Biochemist: The starting design is a nanobody with this sequence: QVQLVESGGGLVQAGGSLRLSCAASGFTSSILNYAWFRRAPGKEREFVAAIMELLEDTFYTDSVKGRFTISRDHAKNTVSLQMNSLRPEDTAVYYCAASNSPYRVSSVSDVDYWGQGTRVTVSA

Its target is a DUF433 domain-containing protein from unclassified Casjensviridae, possibly just one domain: MTEPLVTIQDVRSAGFCVPGIKRVCASYNLDLRALVKTGLPLNEVEAINDIHVQRVVTKTKERIAHGEQ

Folding the sequences together gives this model.
């Protein structure tokens, strides 16, 4: 079973701009390079207590529910 | 709407240098890649160089590696192409390009926004 991933497209769909993406990754020690190239584990991102980050998690779950994996 | 305006083109002798600049304006906060392409007389537009906005990685076509440098100035919202050791085969119209895609730009199909171009002529 492959672990669900948050993609950079999910982050964009949640309304983040370039400076916002950089700031969030720096603030929560998220690997920006991994996010852009492969994605980040959903369980890792979902653990972050931040309403803007949770919007991203919502986009990831919606994408997975609609079969876009 | 995004606008890209190139400047710095001109006539230069082989071995010389030019610095091209691209001023980006409008809704640019969504742009994830900037690039330079060129079109030589009688040819199709070809990739020259790109810079990723998030990762700041740079990429170059093989024929310009070591001679051209792409750079980004966030304060001025510009992208530059420093062109050194110019050759007659570098003669072309140079285009600033931008993309909203997170993937590196390497072909014309990757580009969302184009500038109008600036002409560079390298004489023997």
């Amino acid at each position: 079973m492959t672990e669900p991933l948050v993609t950079i497209q999910d982050v964009r769909s949640a309304g983040f701009c370039v400076p916002g993406i950089k700031r969030v990754c720096a603030s929560y020690n998220l690997d920006l390079r991994a996010l852009v190239k492969t994605g980040l584990p959903l369980n890792e991102v979902e653990a972050i207590n931040d309403i803007h980050v949770q919007r991203v998690v919502t986009k990831t779950k919606e994408r997975i529910a609609h079969g876009e994996q | 709407q995004v606008q890209l305006v190139e400047s710095g083109g001109g006539l230069v002798q082989a071995g010389g240098s030019l610095r091209l600049s691209c001023a980006a304006s409008g809704f640019t906060s969504s742009i994830l890649n900037y690039a330079w392409f060129r079109r030589a007389p009688g040819k199709e537009r070809e990739f020259v160089a790109a810079i990723m906005e998030l990762l700041e990685d740079t990429f170059y076509t093989d024929s310009v590696k070591g001679r051209f440098t792409i750079s980004r100035d966030h304060a001025k919202n510009t992208v530059s192409l420093q062109m050194n050791s110019l050759r007659p085969e570098d003669t072309a119209v140079y285009y600033c390009a931008a993309s909203n895609s997170p993937y590196r730009v390497s072909s014309v199909s990757d580009v969302d926004y184009w500038g109008q171009g600036t002409r560079v002529t390298v004489s023997a």

How does the nanobody sit?

Structural biologist: All structures and binding effects here are computed, resting on a prediction model's assessment of the interface rather than on measurement. Numbering is sequential along each chain, with no antibody scheme.

In CDR1, S29 makes a backbone-to-backbone hydrogen bond with target V18, and binder L32 lies against target R12 and V18. In CDR2, L54 nestles among target I8, V18, I21, K22 and V36, flanked by binder E53 and L55, while D57 forms a salt bridge with target R33. CDR3 reaches target I8, Q9 and R12 through N100 and P102.

Biochemist: What does S29D do in CDR1?

Structural biologist: Predicted binding is about the same, so the start remains the running best. Aspartate rests against target C17 but gives up the backbone bond to V18, possibly an even trade.

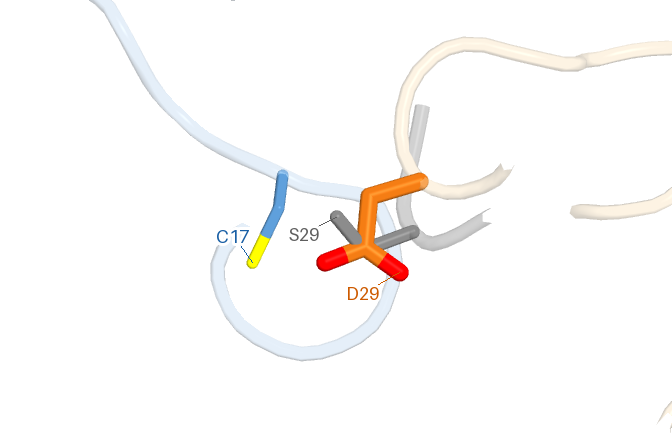
S29D beside target C17, with the old side chain gray, the new one orange and target residues blue. The close-ups each come from a single predicted structure, whose polar contacts are dashed; the text goes by what most predictions agree on, which may be fewer bonds.

Biochemist: And S30D, E53L and L54K together?

Structural biologist: Predicted affinity falls sharply, and the candidate has no reliable placement. Previously, S30 grazed target R12, and E53 touched V18 and had a backbone hydrogen bond with K22. Putting lysine's charge into L54's largely hydrophobic site is a plausible cause, but the mutations aren't separated.

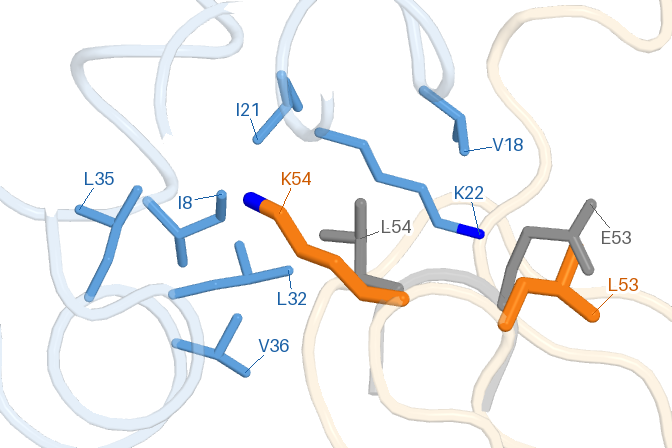
L54K and E53L laid onto the earlier design's pose, near target I8, V18, I21, K22 and V36.

Biochemist: What about L54M alone?

Structural biologist: Computed binding goes down, and the binding geometry becomes uncertain. Methionine is also hydrophobic, but longer and more flexible, so the site around target I8, V18 and I21 may prefer leucine's branched shape.

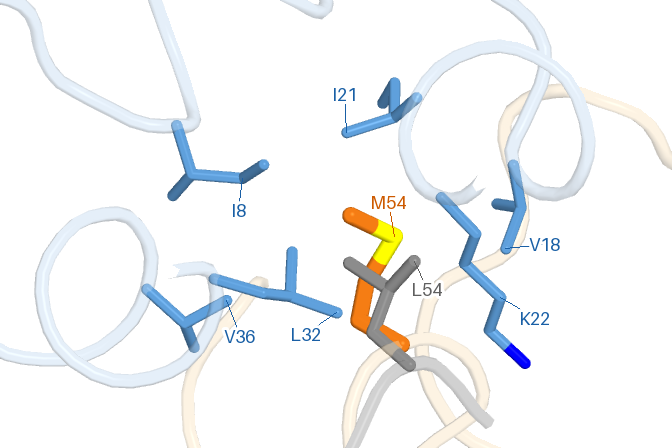
L54M among target I8, V18, I21, K22, L32 and V36.

Biochemist: How does L32F in the binder's CDR1 fare?

Structural biologist: The predicted effect is positive, and this becomes the running best. Phenylalanine keeps leucine's contacts with target R12 and V18 and also reaches I21, suggesting that the ring fills spare hydrophobic space. Binder Y103 gains contact with target I8 too.

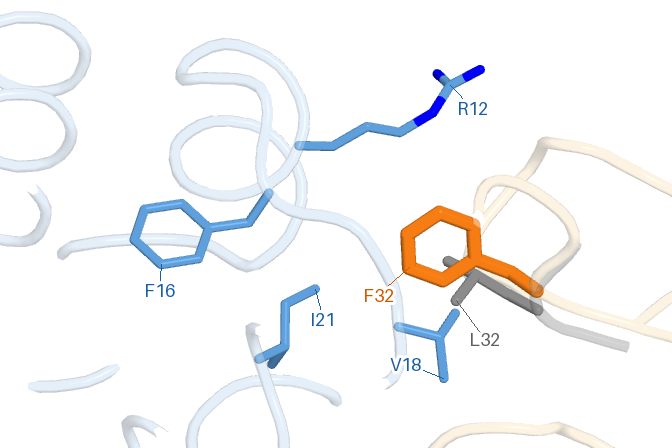
Binder L32F with target R12, F16, V18 and I21.

Biochemist: With F32 in place, what does L55D do?

Structural biologist: Predicted binding is much weaker. Leucine lay against target L32, R33 and V36, whereas aspartate forms salt bridges with R33 and K37. Those charge pairs apparently cannot repay the lost nonpolar packing along this helix.

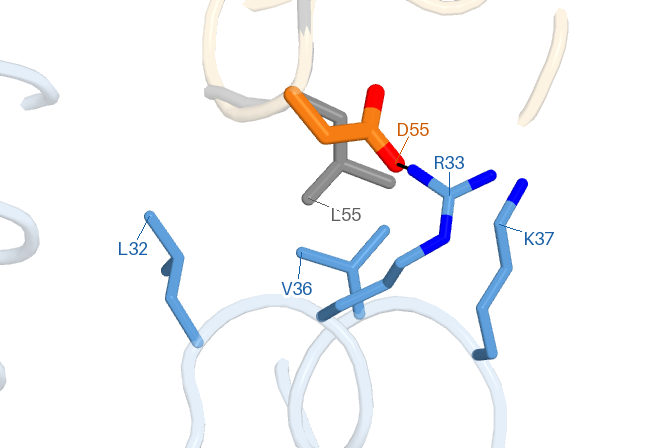
L55D beside target L32, R33, V36 and K37.

Biochemist: Suppose F32L is combined with E53D and P102T?

Structural biologist: That is computed to be strongly unfavorable, with no trustworthy pose. It removes the ring reaching target I21, shortens the side chain beside V18, and replaces the rigid proline against I8, Q9 and R12. Any of these could contribute.

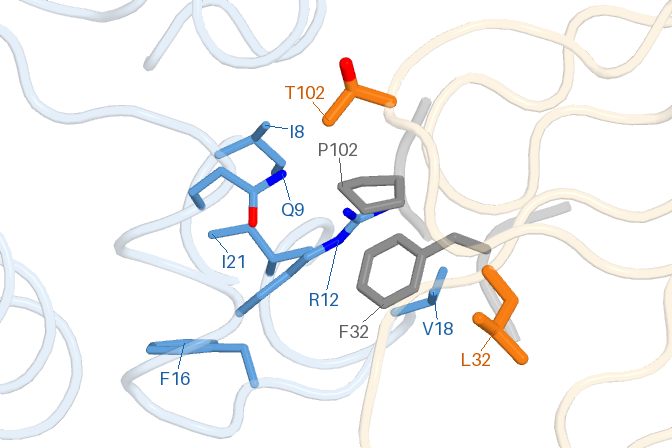
P102T and F32L with target I8, Q9, R12, F16, V18 and I21.

Biochemist: What happens with L54Y and P102F?

Structural biologist: Computed binding goes far down, and the new contacts can't be assigned. Both original residues packed against the target, sharing its I8. Tyrosine may be too bulky for leucine's site, though the ring at 102 could also interfere.

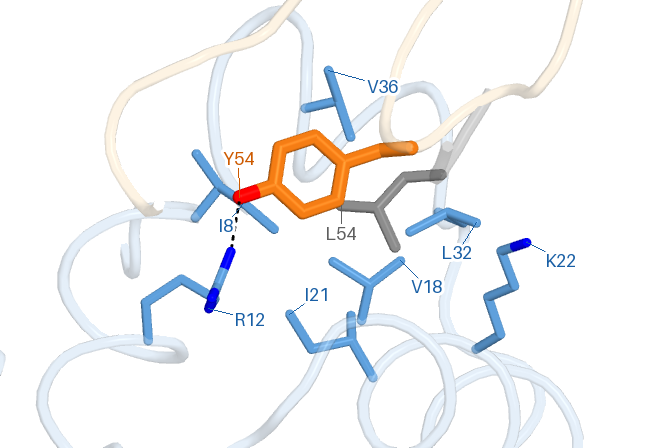
L54Y among target I8, R12, V18, I21, K22, L32 and V36.

Biochemist: And N100R in CDR3?

Structural biologist: Predicted affinity is essentially unchanged, so the mutation isn't kept. Both residues make a backbone hydrogen bond with target R12, which may explain why the side chain matters little.

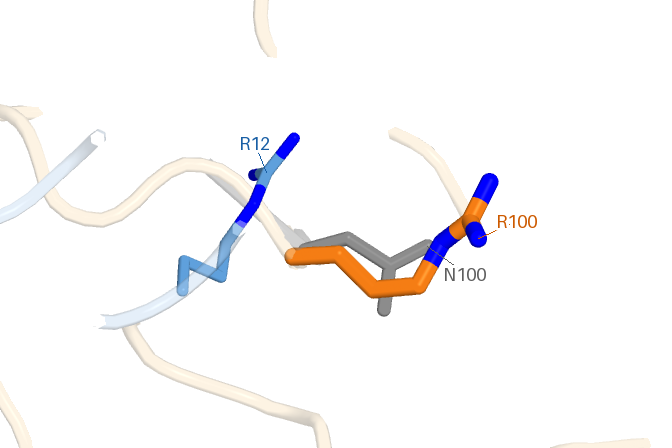
N100R next to target R12.

Biochemist: How about I31T with Y103L?

Structural biologist: The predicted effect is strongly negative, and the nanobody no longer docks convincingly. I31 only brushed target V18, while Y103 lay against I8 and Q9. Isoleucine might support CDR1's shape, but these contacts don't identify the cause.

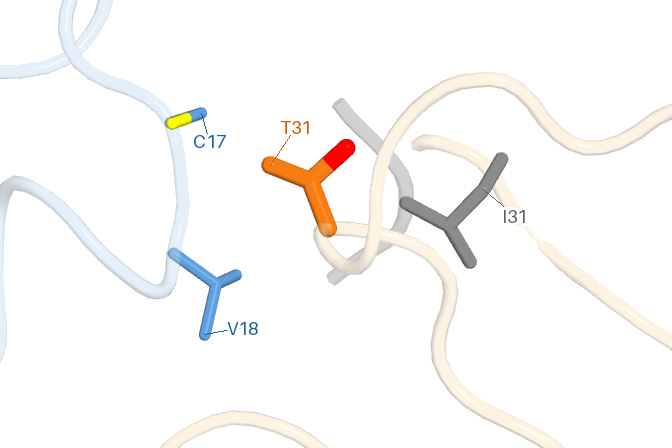
I31T near target C17 and V18.

Biochemist: What does P102D do by itself?

Structural biologist: Predicted affinity falls. Aspartate hydrogen-bonds to target Q9 and forms a salt bridge with R12, yet both this position and binder Y103 lose contact with target I8. Proline's nonpolar ring, or its restraint on the loop, seems worth more than the added polar bonds.

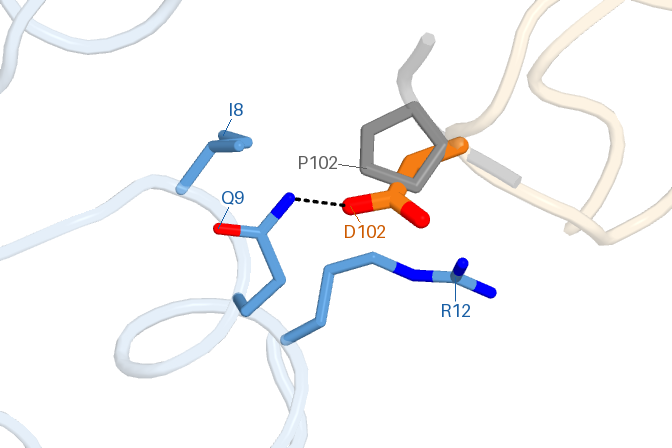
P102D with target I8, Q9 and R12.

Biochemist: What about S29D paired with S30N?

Structural biologist: Predicted binding is stronger, and both join F32 in the running best. D29 retains the backbone bond to target V18 while adding contact with C17 and P19. N30 lightly touches target F16 and C17, where serine had no steady partner. S29D alone was neutral before F32 arrived, so the gain may depend on N30 or on the combination.

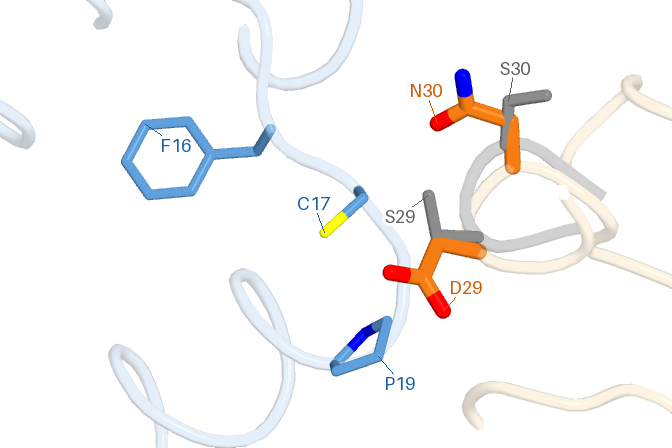
S29D and S30N beside target F16, C17 and P19.

Biochemist: And I31H with M52V?

Structural biologist: Predicted affinity falls steeply, leaving no dependable pose. I31 and M52 merely skimmed target V18 and V36, respectively, so direct contacts explain little. One or both may help hold the binding loops in shape.

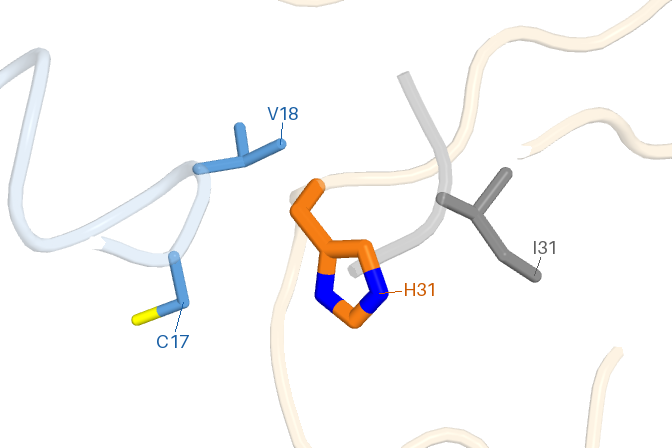
I31H laid onto the earlier design's pose, near target C17 and V18.

Biochemist: How do D29T, L54D and N100Y fare together?

Structural biologist: They are computed to be highly unfavorable, and the candidate's placement is unresolved. D29's contacts around target C17 and N100's bond to target R12 could both suffer. My main suspect is L54D, since burying a carboxylate among hydrophobic residues is costly, but that is an inference.

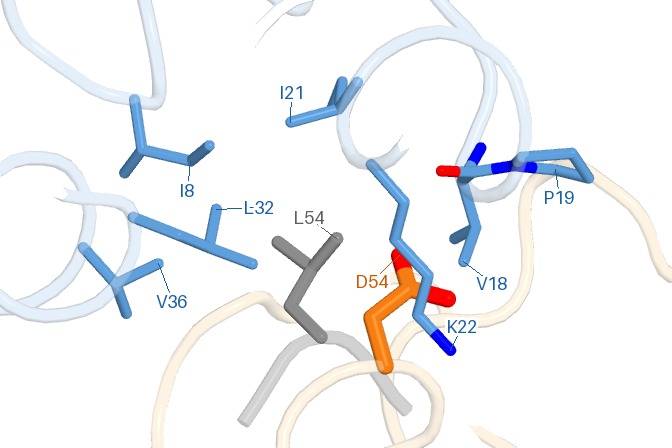
L54D laid onto the earlier design's pose, near target I8, V18, I21, K22 and V36.

Biochemist: What about E53V, N100Q and Y103L?

Structural biologist: Computed binding goes up, and all three enter the running best. V53 still touches target V18 but lacks the backbone bond to K22. Q100 preserves the bond to target R12, and L103 keeps Q9 while losing I8. Elsewhere, binder N30 now packs against and hydrogen-bonds to target R12, F32 reaches target C17, and D57 loses its salt bridge to target R33.

No single mutation can take the credit. Still, Y103L is tolerated here, hinting that I31T was the trouble in their earlier pairing.

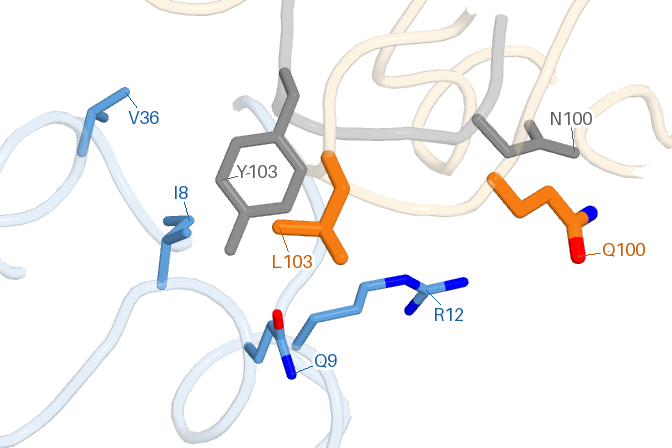
Y103L and N100Q with target I8, Q9, R12 and V36.

Biochemist: What comes of D57E, Q100L and P102F?

Structural biologist: Predicted binding is weaker. E57 pairs with target R33 as well as K37, which D57 already reached, and L100 and F102 keep their predecessors' partners. However, binder N30, F32 and L103 lose packing against target R12, C17 and Q9, respectively, and binder R72 approaches the similarly positive target K22. Those costs may outweigh the extra salt bridge.

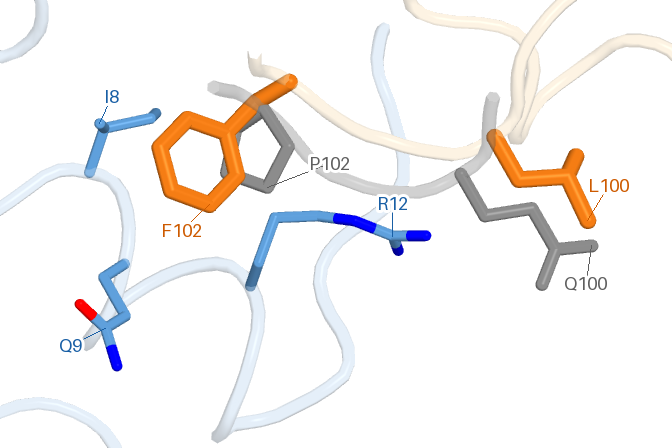
P102F and Q100L beside target I8, Q9 and R12.

Biochemist: And the binder's N33A with L55I?

Structural biologist: Computed binding holds about level, so neither is carried forward. Binder position 33 has no consistent target contact either way. Isoleucine covers target L32, R33, V36 and K37 as leucine did, adding a backbone hydrogen bond to R33. L54 gains target L32 and D57 regains target R33, while P102 loses target Q9. A similar branched hydrophobe seems to serve equally well at 55.

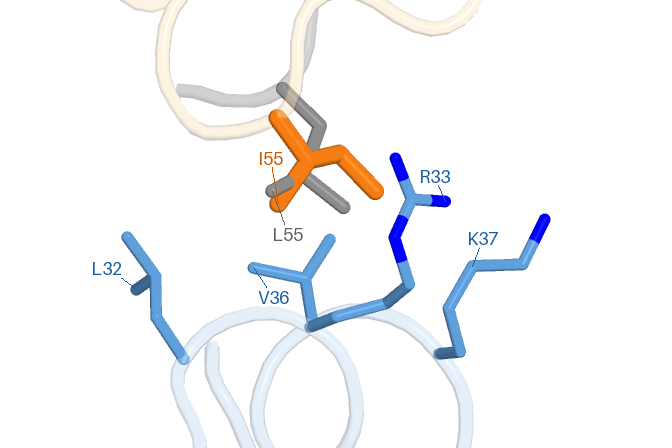
L55I against target L32, R33, V36 and K37.

Biochemist: Which candidate ranks highest overall?

Structural biologist: The one carrying S29D, S30N, L32F, E53V, N100Q and Y103L. Its predicted binding is much stronger than the start's, and its interface is modelled confidently. Its sequence is: QVQLVESGGGLVQAGGSLRLSCAASGFTDNIFNYAWFRRAPGKEREFVAAIMVLLEDTFYTDSVKGRFTISRDHAKNTVSLQMNSLRPEDTAVYYCAASQSPLRVSSVSDVDYWGQGTRVTVSA

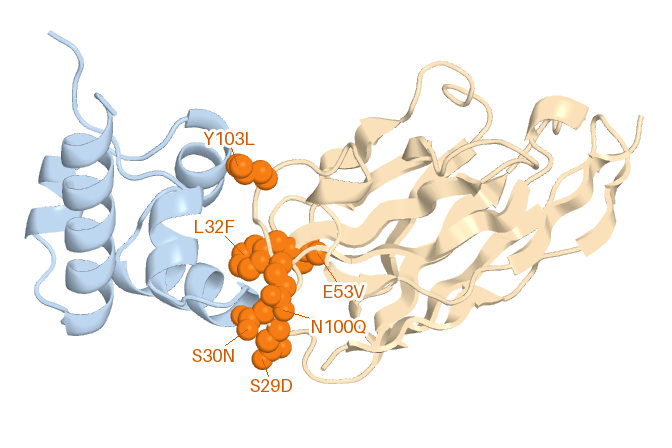
The whole final complex, with the target pale blue, the binder pale orange and side chains that differ from the start as orange spheres.

Biochemist: So what does this target want from a binder?

Structural biologist: The predictions favor well-fitted hydrophobic packing on its helices. That means phenylalanine at binder 32 reaching target V18 and I21, leucine at 54 in the neighboring hydrophobic site, leucine or isoleucine at 55 along target L32 to K37, and proline at 102 against target I8, Q9 and R12.

Around that core, they favor binder D29 and N30 together, by target C17 and R12. Position 100 keeps its backbone bond with several side chains, and V53 and L103 fit as part of a combination.

They disfavor methionine at 54 and aspartate at 55 or 102, even when new salt bridges form. Charged or aromatic residues at 54, phenylalanine or threonine at 102, and replacements of binder I31 or M52 also look risky, though that evidence comes only from combined mutations.